Q: What is the target, and where does the binder sit?

A: It is a PRC-barrel domain-containing protein, possibly just one domain of it. A nanobody is modelled against a patch made mainly of strands and loops. All structures and outcomes here are computed predictions, not measurements.

Q: These are the sequences, each numbered sequentially, without an antibody numbering scheme.

Target: MTTGEAMPSIEAELYELSMPGRLLGKEVLDSRARRIGIVRSIRIAIHPTRSELIVKGAEVEFPVDFAKVDTVGTVVQLNSTVKEAEEIEVHDVIRLQKEVLDDIKSYLGAR

Starting nanobody: EVQLVESGGGVVQPGGSLRLSCVASRIILSLYPTAWYRQTPGNQRDWLATIRSSGSTNYADSVKGRFTVSRDNAKNTVYLQMNSLRPEDTALYYCRDATTGYWGQGTLVTVSS

What do the nanobody replacements Asn58Tyr and Ala98Lys do?

A: Predicted affinity decreases sharply. In the starting design, CDR2's Asn58 hydrogen-bonds to the backbone of target Ser31, and CDR3's Ala98 to target Arg35. The variant has no reliable pose, though lysine near that arginine could be repelled.

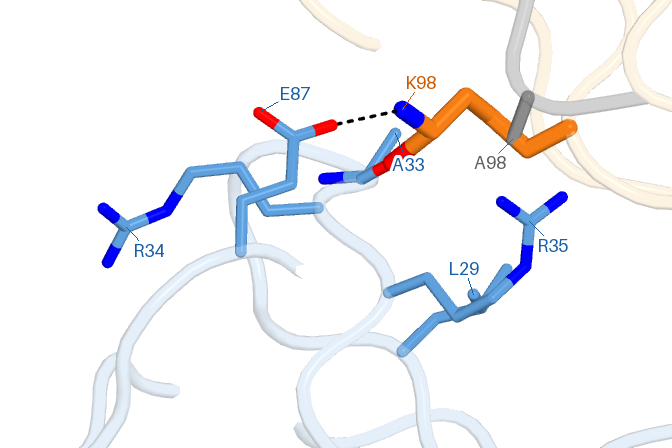
Ala98Lys near target Ala33, Arg34 and Arg35, with the old side chain gray, the new one orange and target residues blue. In every panel, a dashed line is a polar contact in that particular model; some don't hold up in repeat predictions, and the text doesn't count them.

Q: What about Ala35Met, Thr50Arg and Arg52Glu?

A: They rank far worse, with no dependable placement. Thr50 in CDR2 had bonded to target Ser31's backbone, and Ala35 in CDR1 only grazed the target. Glutamate would turn Arg52's salt bridge with target Asp70 into a pairing of like charges.

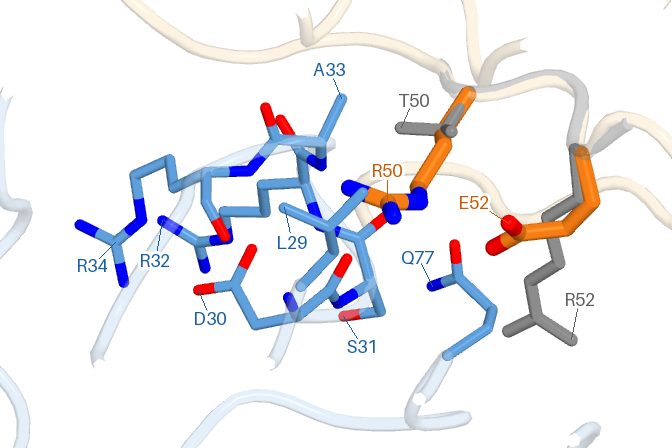
Arg52Glu and Thr50Arg, overlaid on the earlier pose, near target Ser31, Arg32 and Gln77.

Q: And Ala35Leu with Arg52Thr?

A: The calculation strongly disfavors them and leaves the pose uncertain. Threonine cannot form the salt bridge, and leucine may crowd target Arg32 and Ala33.

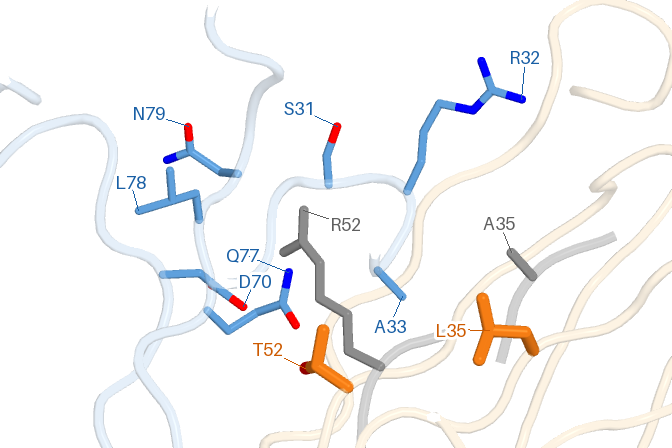
Arg52Thr and Ala35Leu near target Arg32, Ala33 and Asp70.

Q: How do Asn58Thr and Thr99Ser fare?

A: They underperform in silico, without a clear pose. Thr99 in CDR3 made little contact, so shortening Asn58, which reached target Ser31, is the likelier cause.

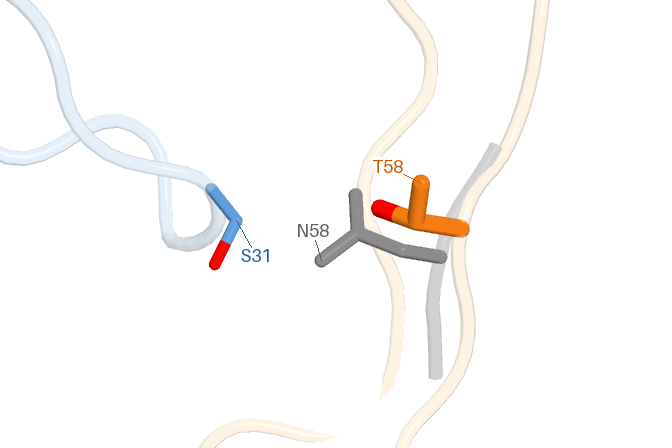
Asn58Thr beside target Ser31.

Q: What follows from Leu31Arg and Arg52Leu?

A: Predicted affinity increases, and this variant becomes the running best. Position 31 in CDR1 has no stable contact either way. Leu52 gives up the salt bridge but still lies against target Asp70 and Gln77. Ser54 now hydrogen-bonds to that aspartate and Pro33 meets that glutamine, which may compensate.

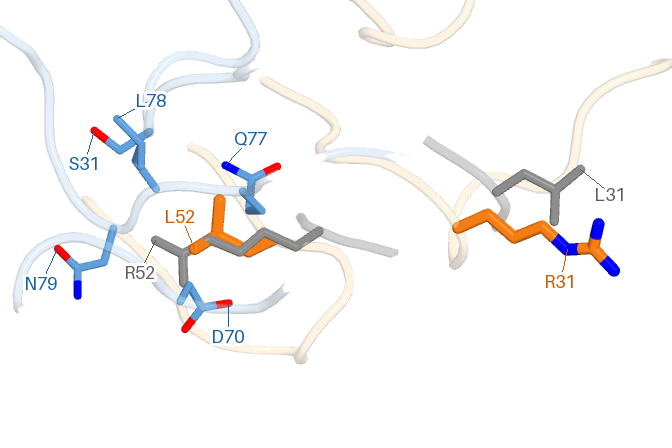
Arg52Leu and Leu31Arg with target Asp70, Gln77 and Asn79.

Q: On that design, what do Asn58Asp, Arg96Phe and Thr100Ala do?

A: They are predicted to be strongly deleterious. In CDR3, Phe96 trades a salt bridge with target Glu87 for packing on target Ala33, while Thr99 loses its backbone bond to target Arg35. Positions 58 and 100 had only marginal contact, so the lost charge pair is the leading suspect.

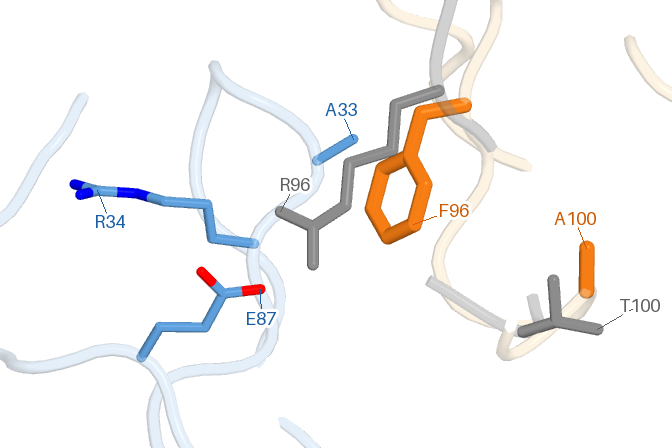
Arg96Phe and Thr100Ala with target Ala33, Arg34 and Glu87.

Q: And Thr50Ile with Thr99Ile?

A: The pair ranks far worse than the running best, with no trustworthy pose. Thr99 bonded through its backbone, which isoleucine could also do, but Ile50 has no hydroxyl to offer target Ser31.

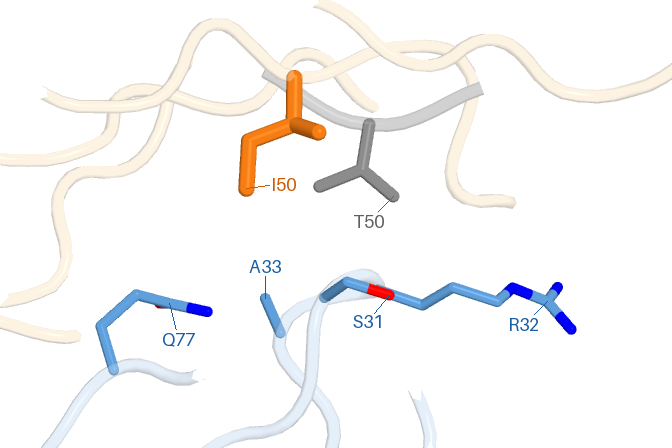
Thr50Ile near target Ser31, Arg32 and Ala33.

Q: What about Ala98Lys with Thr99Ile?

A: Predicted affinity decreases greatly. Both original residues made backbone bonds to target Arg35, and no convincing pose remains. Lysine's charge may again be unwelcome.

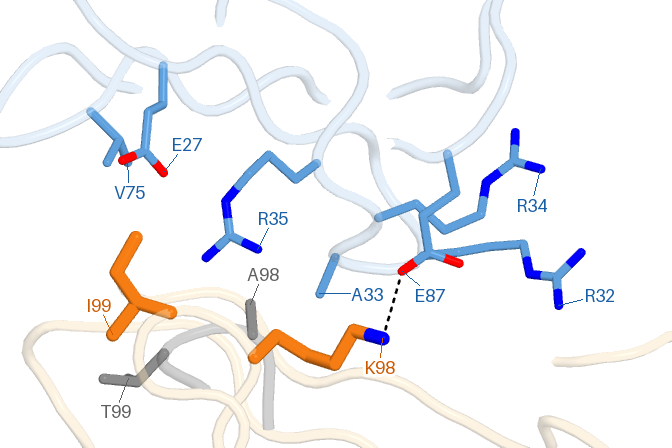
Ala98Lys and Thr99Ile near target Glu27, Arg35 and Val75.

Q: How do Pro33Val, Leu52Phe and Asn58Ser do?

A: They underperform badly in silico and cannot be placed reliably. Pro33 in CDR1 had rested on target Leu29, Ala33 and Gln77, with Leu52 sharing that glutamine. Reshaping both may spoil the fit.

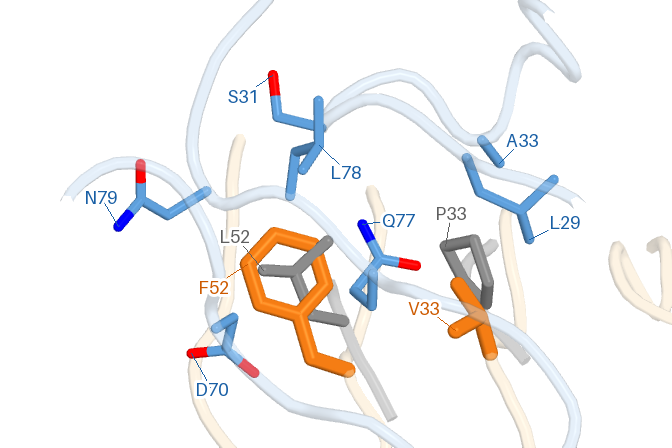
Leu52Phe and Pro33Val near target Leu29, Asp70 and Gln77.

Q: And Tyr32Phe with Asn58Asp?

A: They are disfavored by the calculation. Tyr32 in CDR1 packed against target Val75, which phenylalanine only brushes. Asp58 adds a charge while remaining at the fringe of target Ser31.

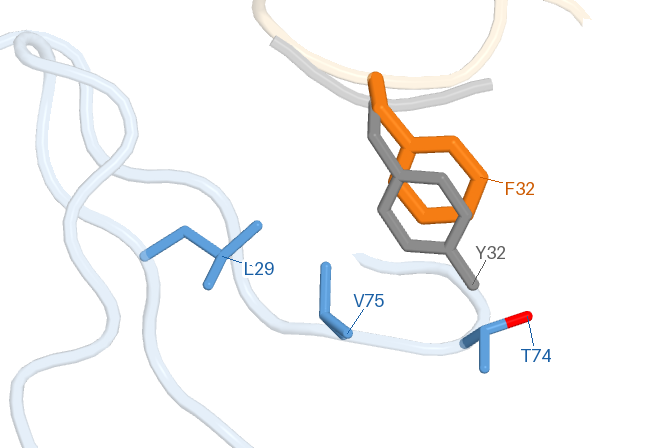
Tyr32Phe near target Leu29, Thr74 and Val75.

Q: What happens with Ser54Arg and Ser56Tyr?

A: This CDR2 variant ranks worse. Arg54 leans on target Thr71 instead of bonding to target Asp70, Tyr56 hardly engages, and Leu52 loses its packing. The added bulk may displace the loop.

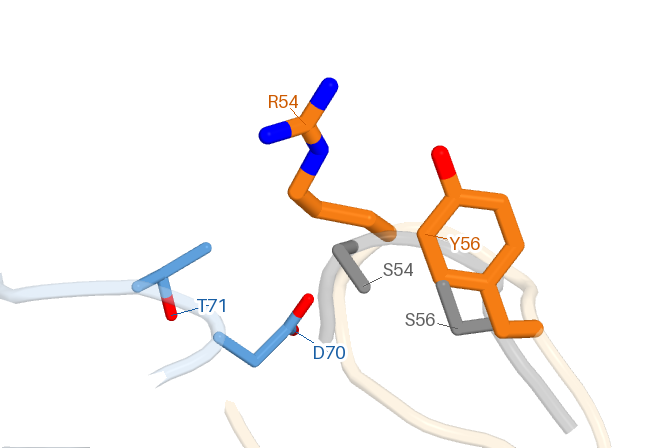
Ser54Arg and Ser56Tyr near target Asp70 and Thr71.

Q: What about Pro33Asn with Thr99Ile?

A: They are predicted to be about neutral, so the running best stands. Asn33 exchanges nonpolar packing for hydrogen bonds to target Asp30, Gln77 and Leu78. Ile99 keeps its backbone bond and reaches target Val75, but Ala98 loses its bond to target Arg35. Gains and losses seem to cancel.

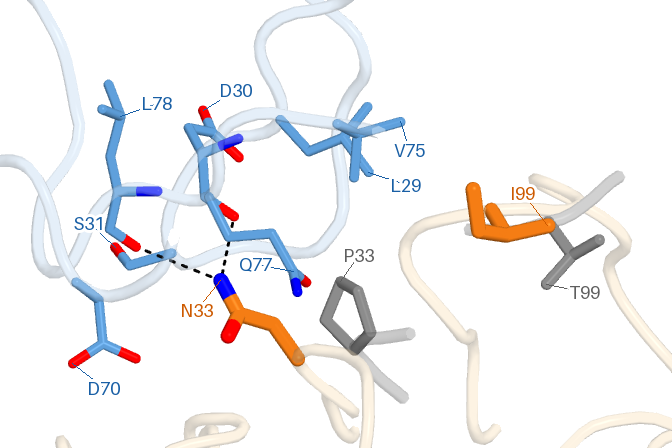
Pro33Asn and Thr99Ile with target Asp30, Val75, Gln77 and Leu78.

Q: And Ser56Thr with Thr99Ser?

A: They outperform the running best in silico and are carried forward. The contacts do not show why: position 56 still skims target Asp70, and position 99 keeps its backbone bond to target Arg35.

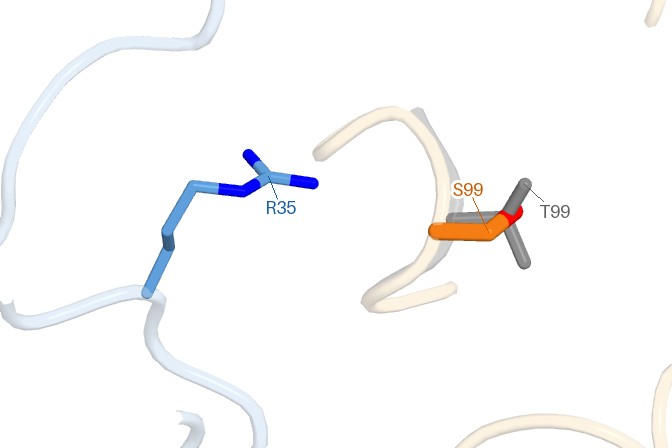
Thr99Ser beside target Arg35.

Q: From there, what do Tyr32Phe and Thr50Asn do?

A: Predicted affinity decreases steeply, and the pose is unresolved. Tyr32 had only light contact here, whereas Thr50 both bonded to and packed against target Ser31. Polarity alone may not replace threonine's shape.

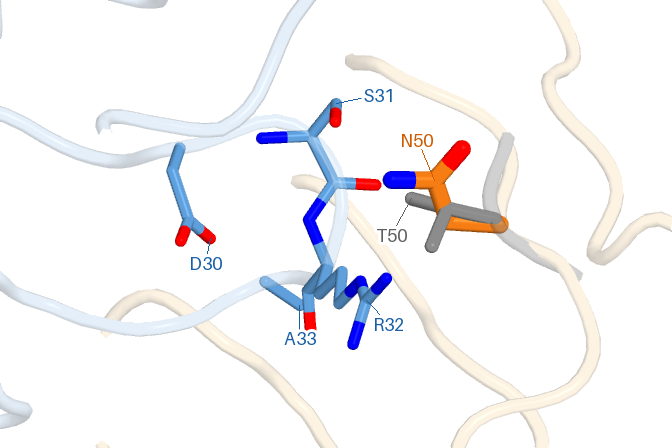
Thr50Asn, overlaid on the earlier pose, near target Asp30, Ser31 and Arg32.

Q: How about Ala35Glu with Ser99Thr?

A: They are heavily disfavored by the calculation, with no firm pose. Thr99 previously made the same backbone bond as serine, so suspicion falls on Glu35, a longer, charged residue where alanine just touched target Arg32 and Ala33.

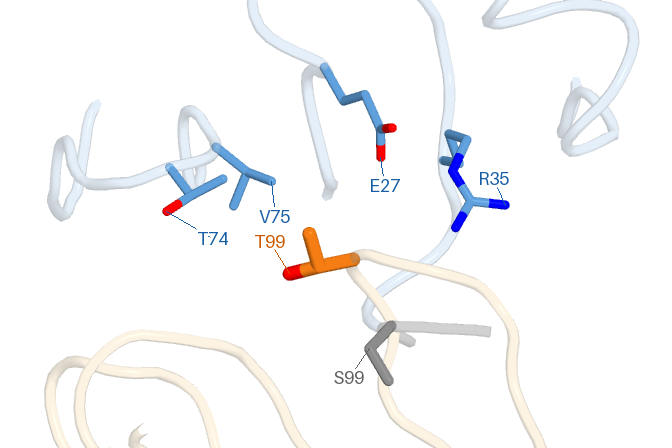
Ser99Thr near target Glu27, Arg35 and Val75.

Q: And Thr50Ile, Thr56Ser and Asn58Leu?

A: The variant ranks far worse and has no settled placement. Positions 56 and 58 were peripheral, while isoleucine again removes the hydroxyl facing target Ser31, a plausible cause.

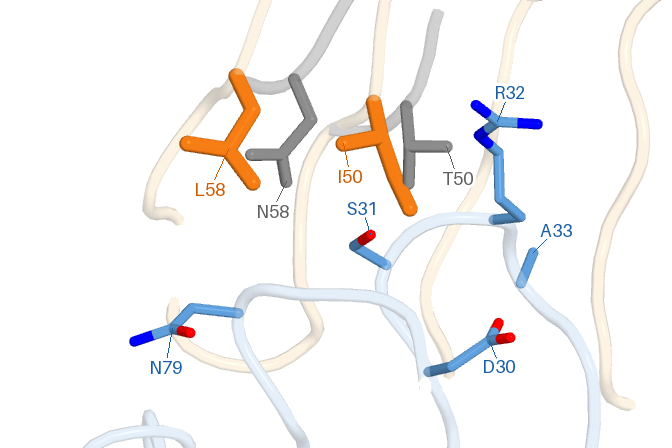
Thr50Ile and Asn58Leu near target Ser31, Arg32 and Asn79.

Q: What do Leu52Arg, Ala98Trp and Thr100Ala do?

A: They are predicted to be beneficial, giving a new running best. Arg52 restores the salt bridge with target Asp70. Trp98 keeps the backbone bond to target Arg35, spreads its ring over target Glu27 and Leu29, and hydrogen-bonds to that glutamate. Ala100 stays peripheral. Arg31 and Ser53 gain backbone bonds to target Gln77, while Ser99 loses its bond. No replacement can be credited alone.

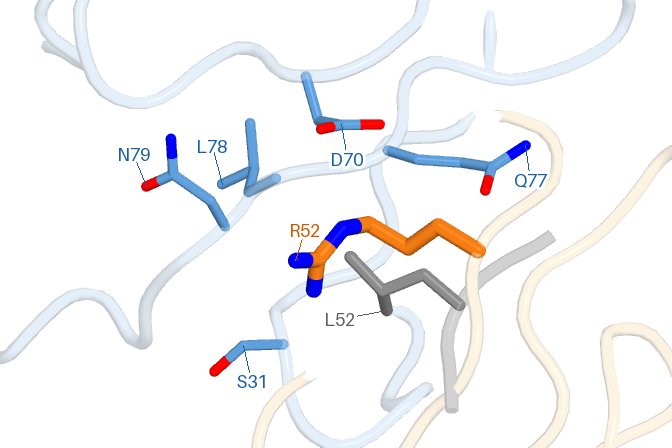
Leu52Arg with target Asp70, Gln77 and Asn79.

Q: On that design, what about Tyr32Phe with Ser99Gly?

A: They underperform in silico, for reasons the contacts leave unclear. Phe32 covers target Thr74 and Val75 as tyrosine did, and Gly99 loses only a faint touch on target Arg35. Glycine may loosen CDR3.

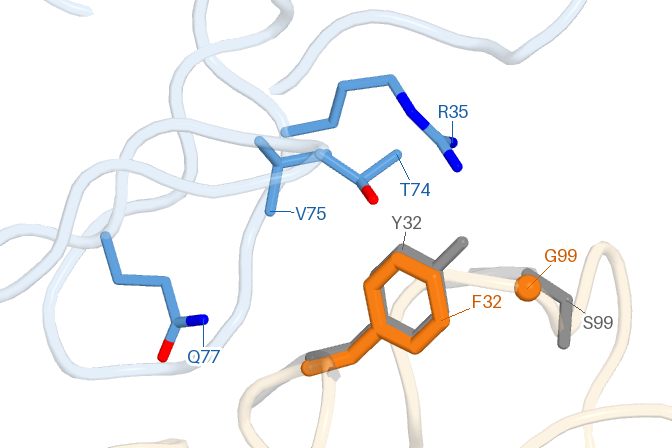
Tyr32Phe and Ser99Gly near target Arg35, Thr74 and Val75.

Q: And Arg96Pro with Ser99Thr?

A: Predicted affinity decreases. Thr99 regains the backbone bond to target Arg35, but proline abandons the salt bridge with target Glu87 and may distort CDR3. Trp98's bond to target Glu27 also goes, as do the backbone bonds to target Gln77.

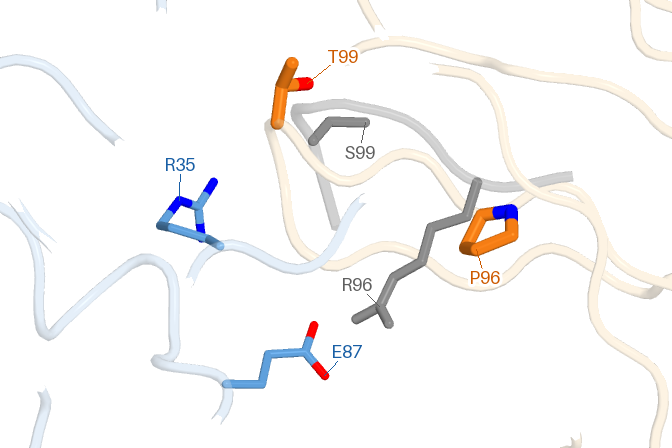
Ser99Thr and Arg96Pro near target Arg35 and Glu87.

Q: Which design is best overall?

A: The one carrying Leu31Arg, Ser56Thr, Ala98Trp, Thr99Ser and Thr100Ala, with Arg52 restored. It ranks far better than the start, and its predicted interface is moderately confident.

Final nanobody: EVQLVESGGGVVQPGGSLRLSCVASRIILSRYPTAWYRQTPGNQRDWLATIRSSGTTNYADSVKGRFTVSRDNAKNTVYLQMNSLRPEDTALYYCRDWSAGYWGQGTLVTVSS

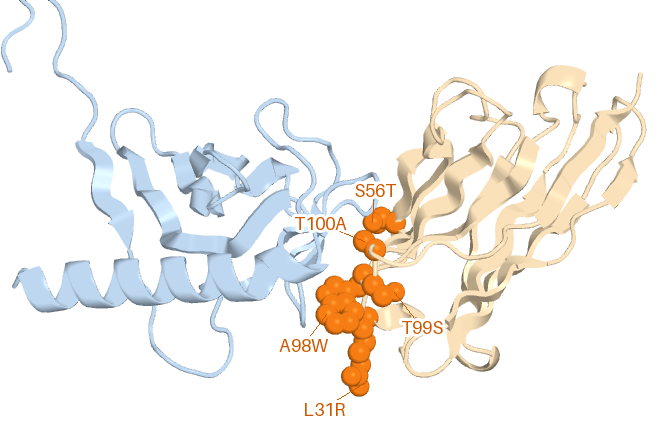
The final complex, with the target pale blue, the binder pale orange and side chains that differ from the start as orange spheres.

Q: What does this target want from a binder?

A: The predictions favor positive charges facing its acids: Arg96 at target Glu87, and Arg52 at target Asp70, although leucine also serves at 52. Small hydroxyl-bearing residues suit CDR2, with Thr50 bonding to target Ser31, Ser53 to target Gln77, and Ser54 and Thr56 to target Asp70. Asn58 reaches the backbone of target Asn79.

Rings supply much of the packing: Trp98 on target Glu27 and Leu29, Tyr32 on target Thr74 and Val75, Pro33 on target Leu29, Ala33 and Gln77, and framework Trp47 on target Arg32, whose backbone bonds to Tyr37.

The calculations disfavor variants that enlarge Ala35, put lysine at 98 or phenylalanine at 32, add bulk at both 54 and 56, or replace Thr50, Asn58 or Arg96. These replacements always come with others, so each individual warning is an inference.